Mutating a minibinder against a pyridoxamine 5'-phosphate oxidase family protein

The target, a pyridoxamine 5'-phosphate oxidase family protein from Sporomusaceae: MKQVEELKEFFAANKGTGTLSTANAKGQVSSAVYATPHFLPDGQLAFIMRDRRTWANIQENPHACYLFLQHGHQGKRLYLTKTGDETNSERLFALRRRDYGEKEIGEDLHLVIFRLDEVRPLIGG

The starting design, a minibinder of 64 residues: MKRNFLVVLEVEDDDITKEDLEDIKENQRKMAAEAYGLPPDSPKVKAVSEMIGDTLYIFIEVDN

All structures and effects on binding described here were computed, and none was measured in an experiment.

The site had two main parts. In one, the binder's first strand and the following loop ran along target Val33, Tyr34 and Ala35, making backbone hydrogen bonds. This placed the loop's acidic residues near a basic region formed by target Arg50, Arg52, Arg96, Arg97 and Arg98. In the other, the binder's first helix lay across target Lys15, Gly16 and Thr17 and continued over Leu69, His71 and Gly72. Each trial was made from, and compared with, the best design so far, beginning with the starting design.

Trial 1. Pro40Ala replaced a binder loop proline that rested against target His71. The mutation was predicted to be harmless, but it brought no gain and was not kept. Alanine only grazed the histidine, which suggested that this contact contributed little.

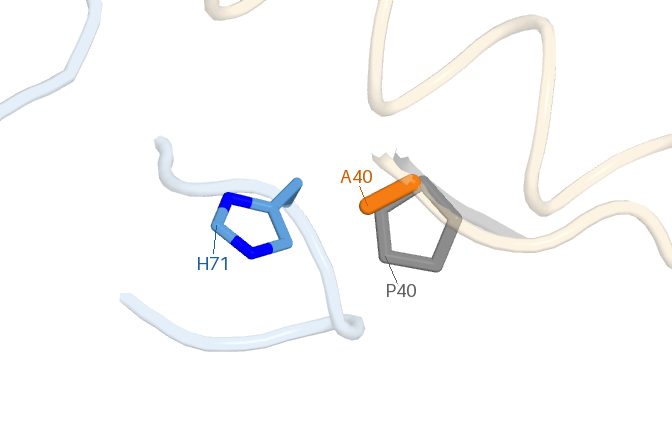
Binder Pro40Ala beside target His71, with the old side chain in gray, the new one in orange and the target in blue. Here and below, any dashes link polar atoms that lie close in one sampled model; the text counts only contacts that most of the models share.

Trial 2. Binder Asp13 lay against target Tyr34, hydrogen-bonded to the backbone of Ala35 and paired its own backbone with that of Val33. Removing its side chain with Asp13Gly made essentially no predicted difference, and aspartate stayed. Glycine retained only the Val33 bond, and binder Asp15 lost its bond to target Arg98. However, binder Asp14 gained packing and a backbone bond with target Ile48, and binder Ile16 settled against target Ala35. These gains may have offset the losses.

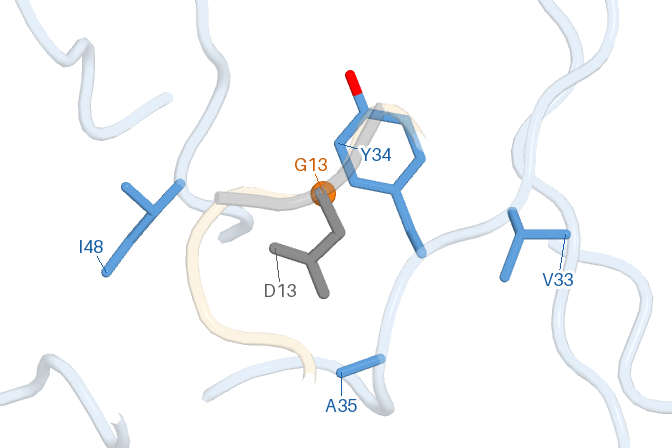
Binder Asp13Gly with target Val33, Tyr34, Ala35 and Ile48.

Trial 3. Glu12Ser shortened a binder loop residue that touched target Ala32, Tyr34 and Arg52, hydrogen-bonded to Tyr34 and Thr54, and used its backbone to bond with Val33 and Arg50. The change was predicted to be harmful and was discarded. Serine kept only the Val33 bond and the packing against Tyr34. It was probably too short to reach glutamate's polar partners, and a new backbone bond between binder Asp14 and target Ile48 did not compensate.

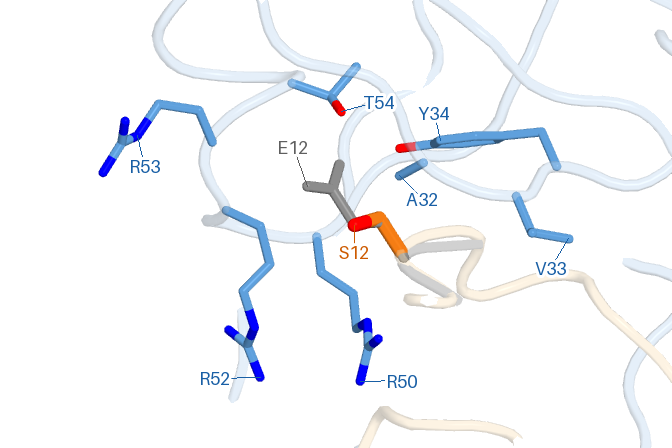
Binder Glu12Ser among target Ala32, Val33, Tyr34, Arg50, Arg52 and Thr54.

Trial 4. Lys18Val altered a position in the binder's first helix that had no consistent contact with the target. The predicted effect was neutral, so lysine remained. Valine reached target Tyr100, but this added hydrophobic contact at the edge of the site apparently offered no net benefit.

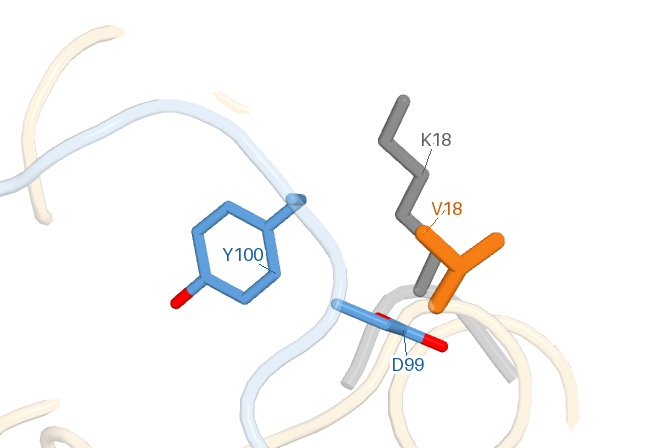
Binder Lys18Val near target Asp99 and Tyr100.

Trial 5. Glu34Lys reversed the charge of a binder helix residue that lay against target His71 and hydrogen-bonded to both that histidine and the backbone of Gly72. Predicted to be harmful, the mutation was dropped. Lysine touched target Gly72 and His73 but made neither bond, and binder Pro40 lost contact with His71. A carboxylate accepts hydrogen bonds whereas lysine's ammonium group only donates them, a likely reason for the loss.

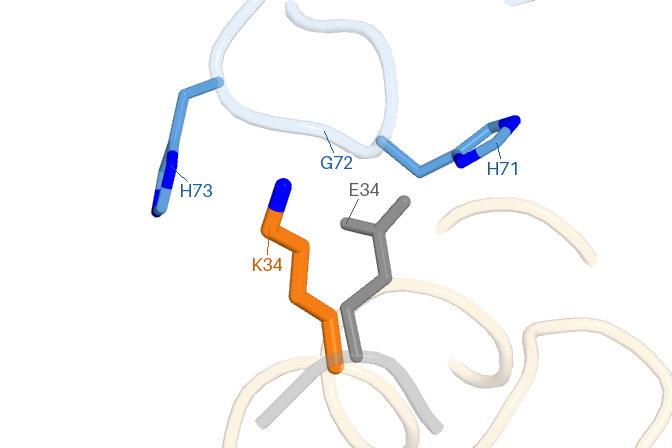
Binder Glu34Lys with target His71, Gly72 and His73.

Trial 6. Gln28Phe put an aromatic ring in place of a binder helix amide that hydrogen-bonded to target Thr17. This was predicted to be helpful, and the variant became the best design so far. Phenylalanine gave up the bond and lay against the same threonine, while binder Pro40 drew away from target His71. Threonine carries a methyl group as well as a hydroxyl, and covering its nonpolar surface may have been worth more than a hydrogen bond that water could also supply.

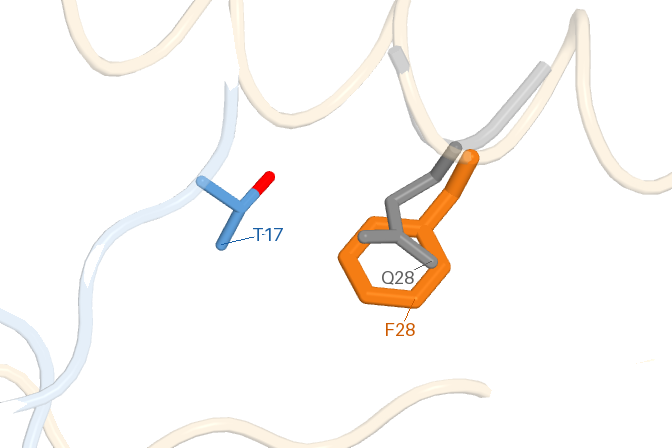
Binder Gln28Phe beside target Thr17.

Trial 7. Ile16Trp enlarged a binder loop residue that only brushed target Val33, Ala35 and Arg98. The mutation was predicted to be harmless but no improvement, and was not adopted. Tryptophan pressed against target Val33, Tyr34 and Ala35. Among several nearby shifts, the backbones of binder Glu10 and Val11 lost their bonds to target Val33 and Arg50, respectively. The extra packing seemed to come at the expense of the strand's fit.

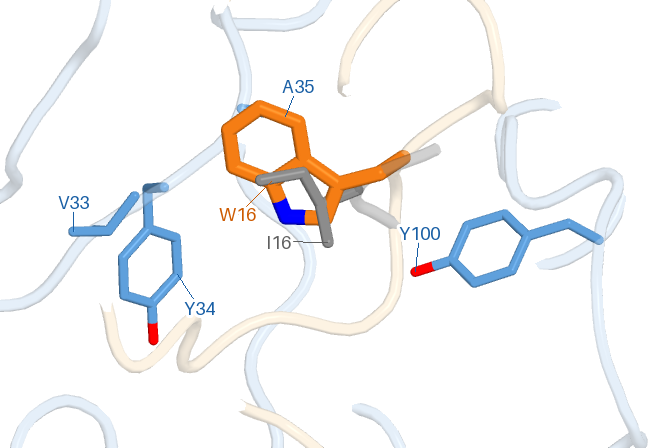
Binder Ile16Trp with target Val33, Tyr34, Ala35 and Tyr100.

Trial 8. Met31Ile and Val45Ala were made together. Binder Met31, in the helix, contacted target Leu69 and His71, while Val45, in the binder's second strand, had no lasting target contact. The pair was predicted to be helpful and joined Phe28 in the best design so far. Ile31 kept methionine's partners, and Ala45 remained off the interface. Binder Phe28 now reached target Leu69 and binder Pro40 regained His71, though binder Lys18 lost a contact it had by then made with target Tyr100. The helix may have seated better, but neither mutation could be credited alone.

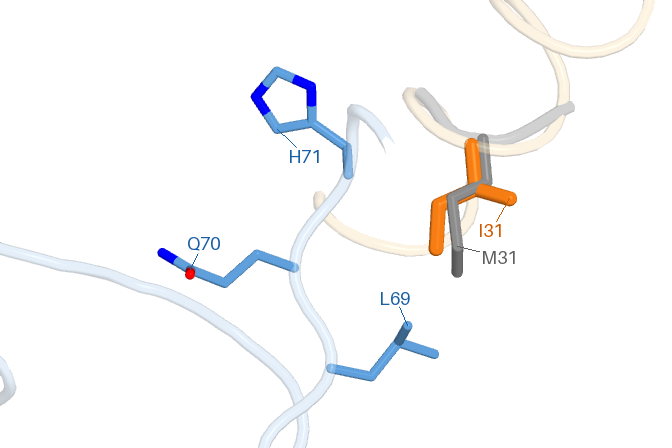
Binder Met31Ile with target Leu69, Gln70 and His71.

Trial 9. Asn27Ser was combined with Asp54Leu. Binder Asn27, in the helix, sat against target Gly16 and hydrogen-bonded to target Thr17 and the backbones of Leu69 and His71. Binder Asp54, in a loop, formed salt bridges with target Arg50 and Arg52. The combination was predicted to be very harmful and was rejected. The binder could no longer be placed reliably on the target, so its contacts were unknown. Serine's shorter reach and leucine's lack of charge were both plausible causes.

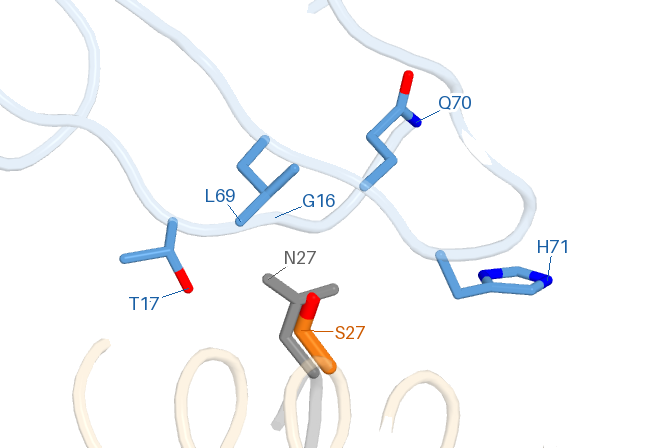
Binder Asn27Ser with target Gly16, Thr17, Leu69, Gln70 and His71.

Trial 10. Asn27Ile replaced the same hydrogen-bonding asparagine, while Ile31Tyr enlarged the binder residue lying on target Leu69 and His71. Together they were predicted to be strongly harmful, and neither was kept. Ile27 touched target Gly16, Leu69, Gln70 and His71 without hydrogen bonds. Tyr31 made broader contact and bonded to the backbones of target Gln70 and His73. Meanwhile, binder Phe28 lost target Thr17 and Leu69, and binder Glu34 lost its bond to Gly72. The missing amide, crowding by tyrosine, or both may have unseated the helix.

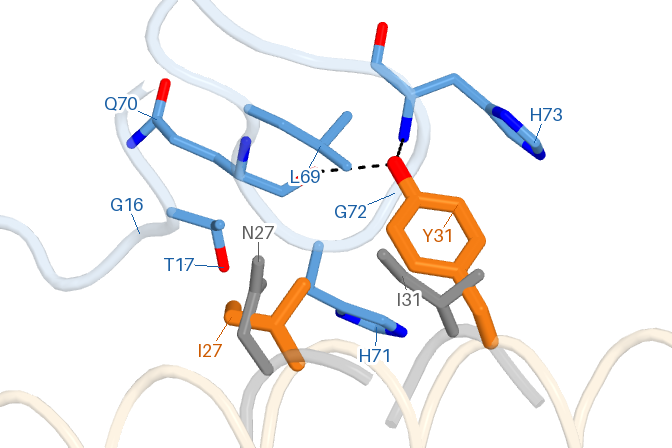
Binder Asn27Ile and Ile31Tyr with target Gly16, Thr17 and Leu69 through His73.

Trial 11. Binder Ile24 rested against target Thr17, and Ile24Met gave this helix position a longer, unbranched side chain. The predicted effect was harmful, so isoleucine stayed. Methionine kept that contact and added target Val33, so the contacts alone did not explain the result. Isoleucine's more rigid shape may have suited the space better.

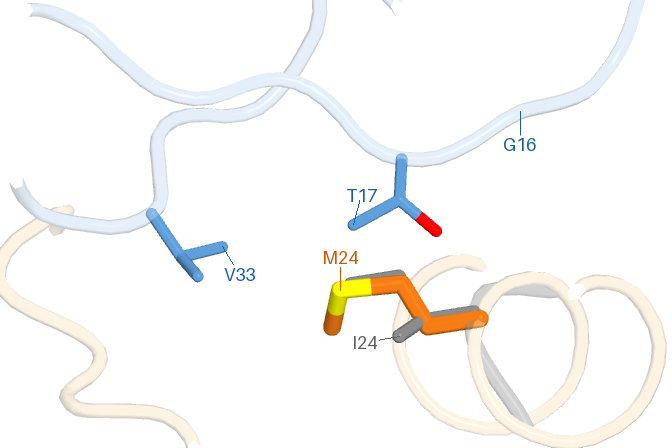
Binder Ile24Met near target Gly16, Thr17 and Val33.

Trial 12. Pro40Ala was tried again, now in the design carrying Phe28, Ile31 and Ala45, where the proline also lay against target His71. It was predicted to be harmless, with no advantage, and was left out. As before, alanine hardly reached the histidine, supporting the view that this contact was dispensable.

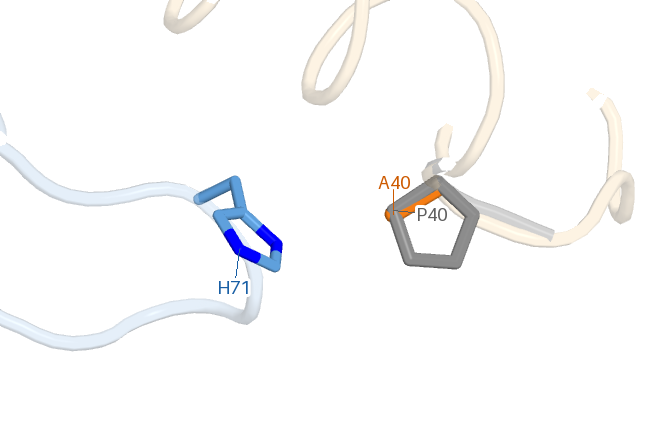
Binder Pro40Ala next to target His71.

Trial 13. Glu34Arg replaced the binder glutamate that hydrogen-bonded to target His71 and the Gly72 backbone. This mutation was predicted to be harmful and was set aside. Arginine merely leaned on Gly72. Like lysine, it is a positively charged donor, and its similar result suggested that this position needed an acceptor, a negative charge or both.

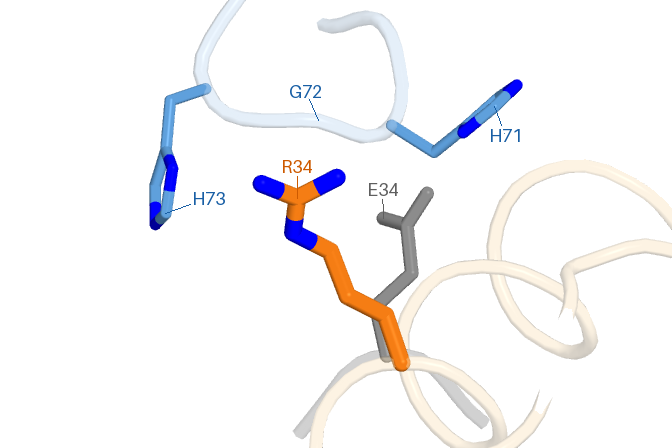
Binder Glu34Arg with target His71, Gly72 and His73.

Trial 14. Ile24Ser and Lys30His changed binder helix residues that touched target Thr17 and His71, respectively. The pair was predicted to be very harmful and was not carried forward. Ser24 hydrogen-bonded to target Thr17, and His30 still met His71. Elsewhere, binder Thr17 and Lys18 gained contacts around target Asp99 and Tyr100, while the backbone of binder Asp14 lost its bond to target Arg98. Loss of nonpolar packing at position 24 was a plausible cause, although a cost from His30 could not be excluded.

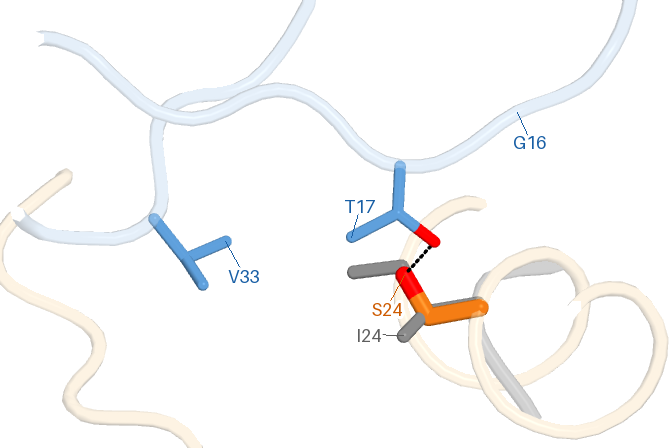
Binder Ile24Ser near target Gly16, Thr17 and Val33.

Trial 15. Lys25Arg, at a binder helix position without a regular target partner, accompanied Pro40Ala at the proline touching target His71. Predicted binding was about the same, and the best design so far stood. Arg25 found no stable partner either, and Ala40 only skimmed His71. Since Pro40Ala alone had been neutral, the exchange of basic residues probably mattered little too.

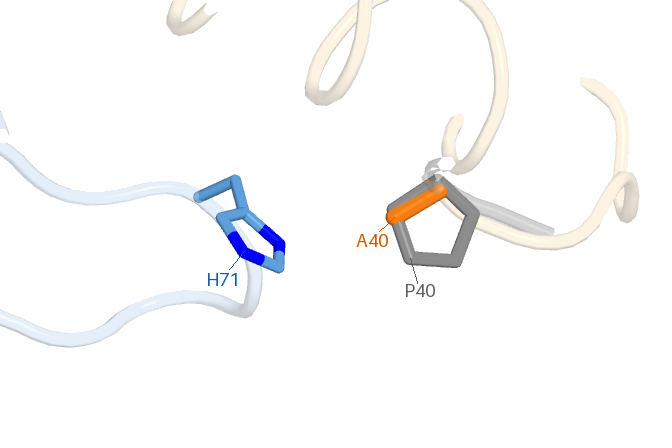
Binder Pro40Ala shown with target His71.

Trial 16. Ile24Leu exchanged the binder isoleucine lying on target Thr17 for its isomer. The mutation was predicted to be severely harmful and was discarded. Like methionine, leucine touched both target Thr17 and Val33, and no lost contact accounted for the decline. Because leucine matches isoleucine in size and is similarly hydrophobic, the result pointed to shape, perhaps the branch at the beta carbon that methionine, serine and leucine all lack.

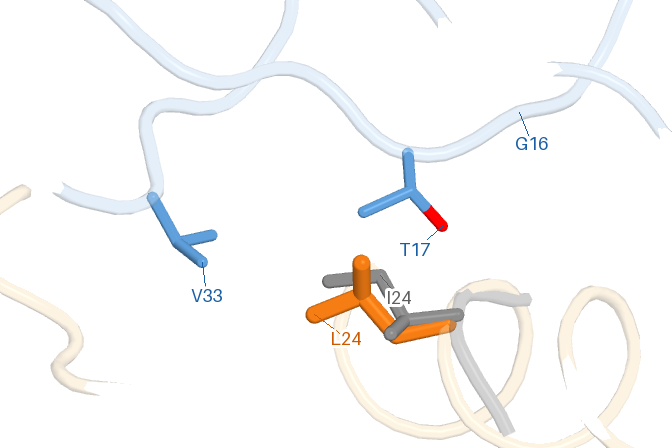
Binder Ile24Leu with target Gly16, Thr17 and Val33.

Trial 17. Asp15Ser removed a charge from the binder's acidic loop. The aspartate touched target Ile48, Arg96 and Arg97, hydrogen-bonded to His38 and the backbones of Arg97 and Arg98, and formed a salt bridge with Arg97. Serine was predicted to be helpful and entered the best design so far. It lost the salt bridge but kept the Ile48 contact and the bonds to His38 and the Arg97 backbone. Binder Asp14 gained packing and a backbone bond with target Ile48, and binder Asp20 met target Ala35. A smaller, neutral side chain may have fitted more closely and cost less to remove from water. The Asp14 contacts were unlikely to be the whole reason, having appeared in trial 2 without net benefit.

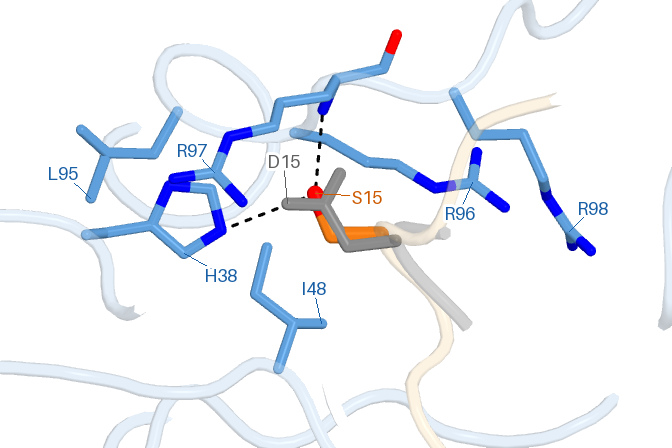
Binder Asp15Ser among target His38, Ile48, Arg96, Arg97 and Arg98.

Trial 18. Ser15Val put a branched, nonpolar residue in place of the binder serine that touched target Ile48 and bonded to His38 and the Arg97 backbone. The predicted effect was very harmful, and serine was retained. Valine contacted only target Arg96, while binder Asp14 lost its hold on Ile48 and its salt bridge with Arg98. Unlike aspartate and serine, valine has no side-chain group for hydrogen bonding, which probably left the loop poorly anchored.

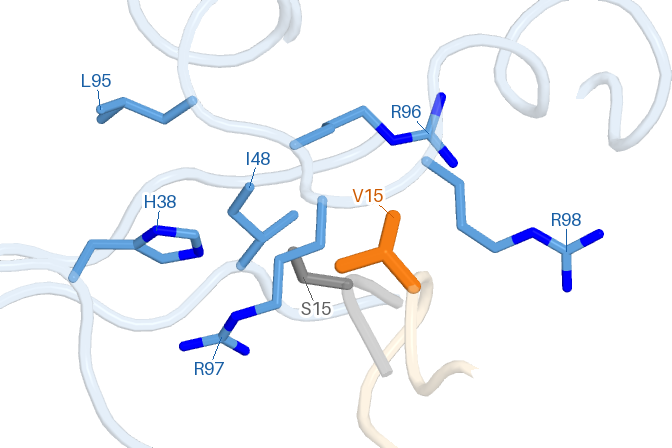
Binder Ser15Val among target His38, Ile48, Arg96, Arg97 and Arg98.

Trial 19. Glu34Tyr placed an aromatic ring where the binder glutamate bonded to target His71 and the Gly72 backbone. It was predicted to be strongly harmful and was rejected. The new tyrosine touched only target His73. Added contacts from binder Ile16, Thr17 and Leu21 to target Ala35, Asp99 and Tyr100, respectively, did not make up the difference. Since tyrosine is uncharged, the likely fault shared with lysine and arginine was loss of the carboxylate and its hydrogen bonds.

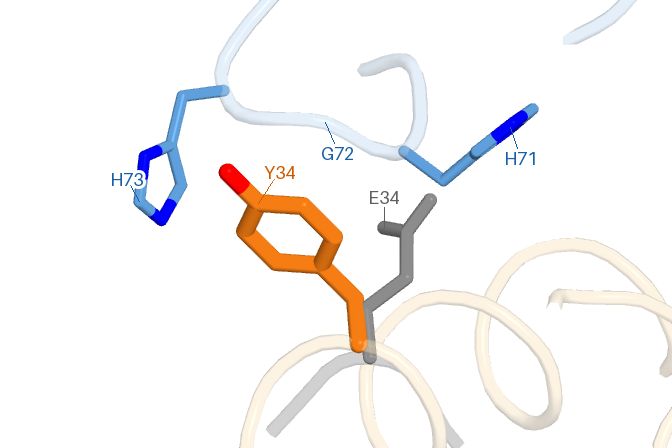
Binder Glu34Tyr with target His71, Gly72 and His73.

The best design overall came from trial 17 and carried Asp15Ser, Gln28Phe, Met31Ile and Val45Ala. Its interface was modelled with confidence, and its predicted binding was far better than that of the starting design.

Its sequence: MKRNFLVVLEVEDDSITKEDLEDIKENFRKIAAEAYGLPPDSPKAKAVSEMIGDTLYIFIEVDN

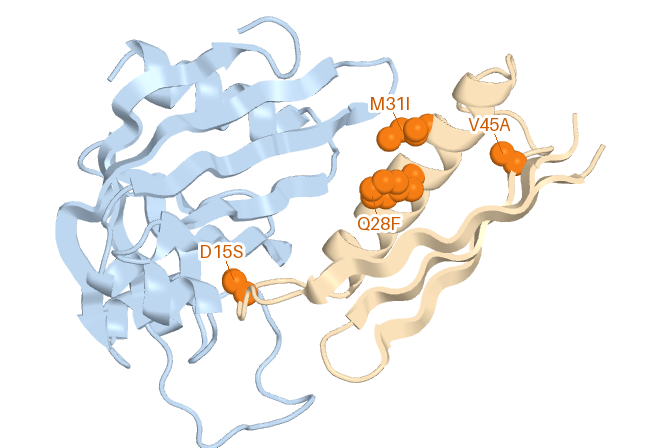
The whole final complex, with the target in pale blue, the binder in pale orange and the side chains that differ from the start as orange spheres.

Along the binder's first strand and loop, the predictions favored backbone pairing with target Val33 and a glutamate at position 12 to reach target Tyr34 and Thr54. Binder Asp14 and Asp54 faced the target's arginines, although neither was tested alone. Position 15 did best with a small polar side chain able to bond to target His38 and the Arg97 backbone. Serine was preferred there even to aspartate, despite the basic surroundings.

Along the binder's helix, the predictions favored Ile24 and Phe28 over target Thr17, Phe28 and Ile31 over target Leu69, and the Glu34 carboxylate at target His71 and Gly72. Support for Ile31 came only together with Ala45, and the case for keeping the hydrogen bonds of Asn27 also rested on paired mutations. Binder positions 13, 16, 18, 25 and 40 tolerated the changes tried. The predictions argued against shortening Glu12, placing valine at 15, reshaping Ile24, or trading Glu34 for a basic or aromatic residue, even when a replacement made new contacts.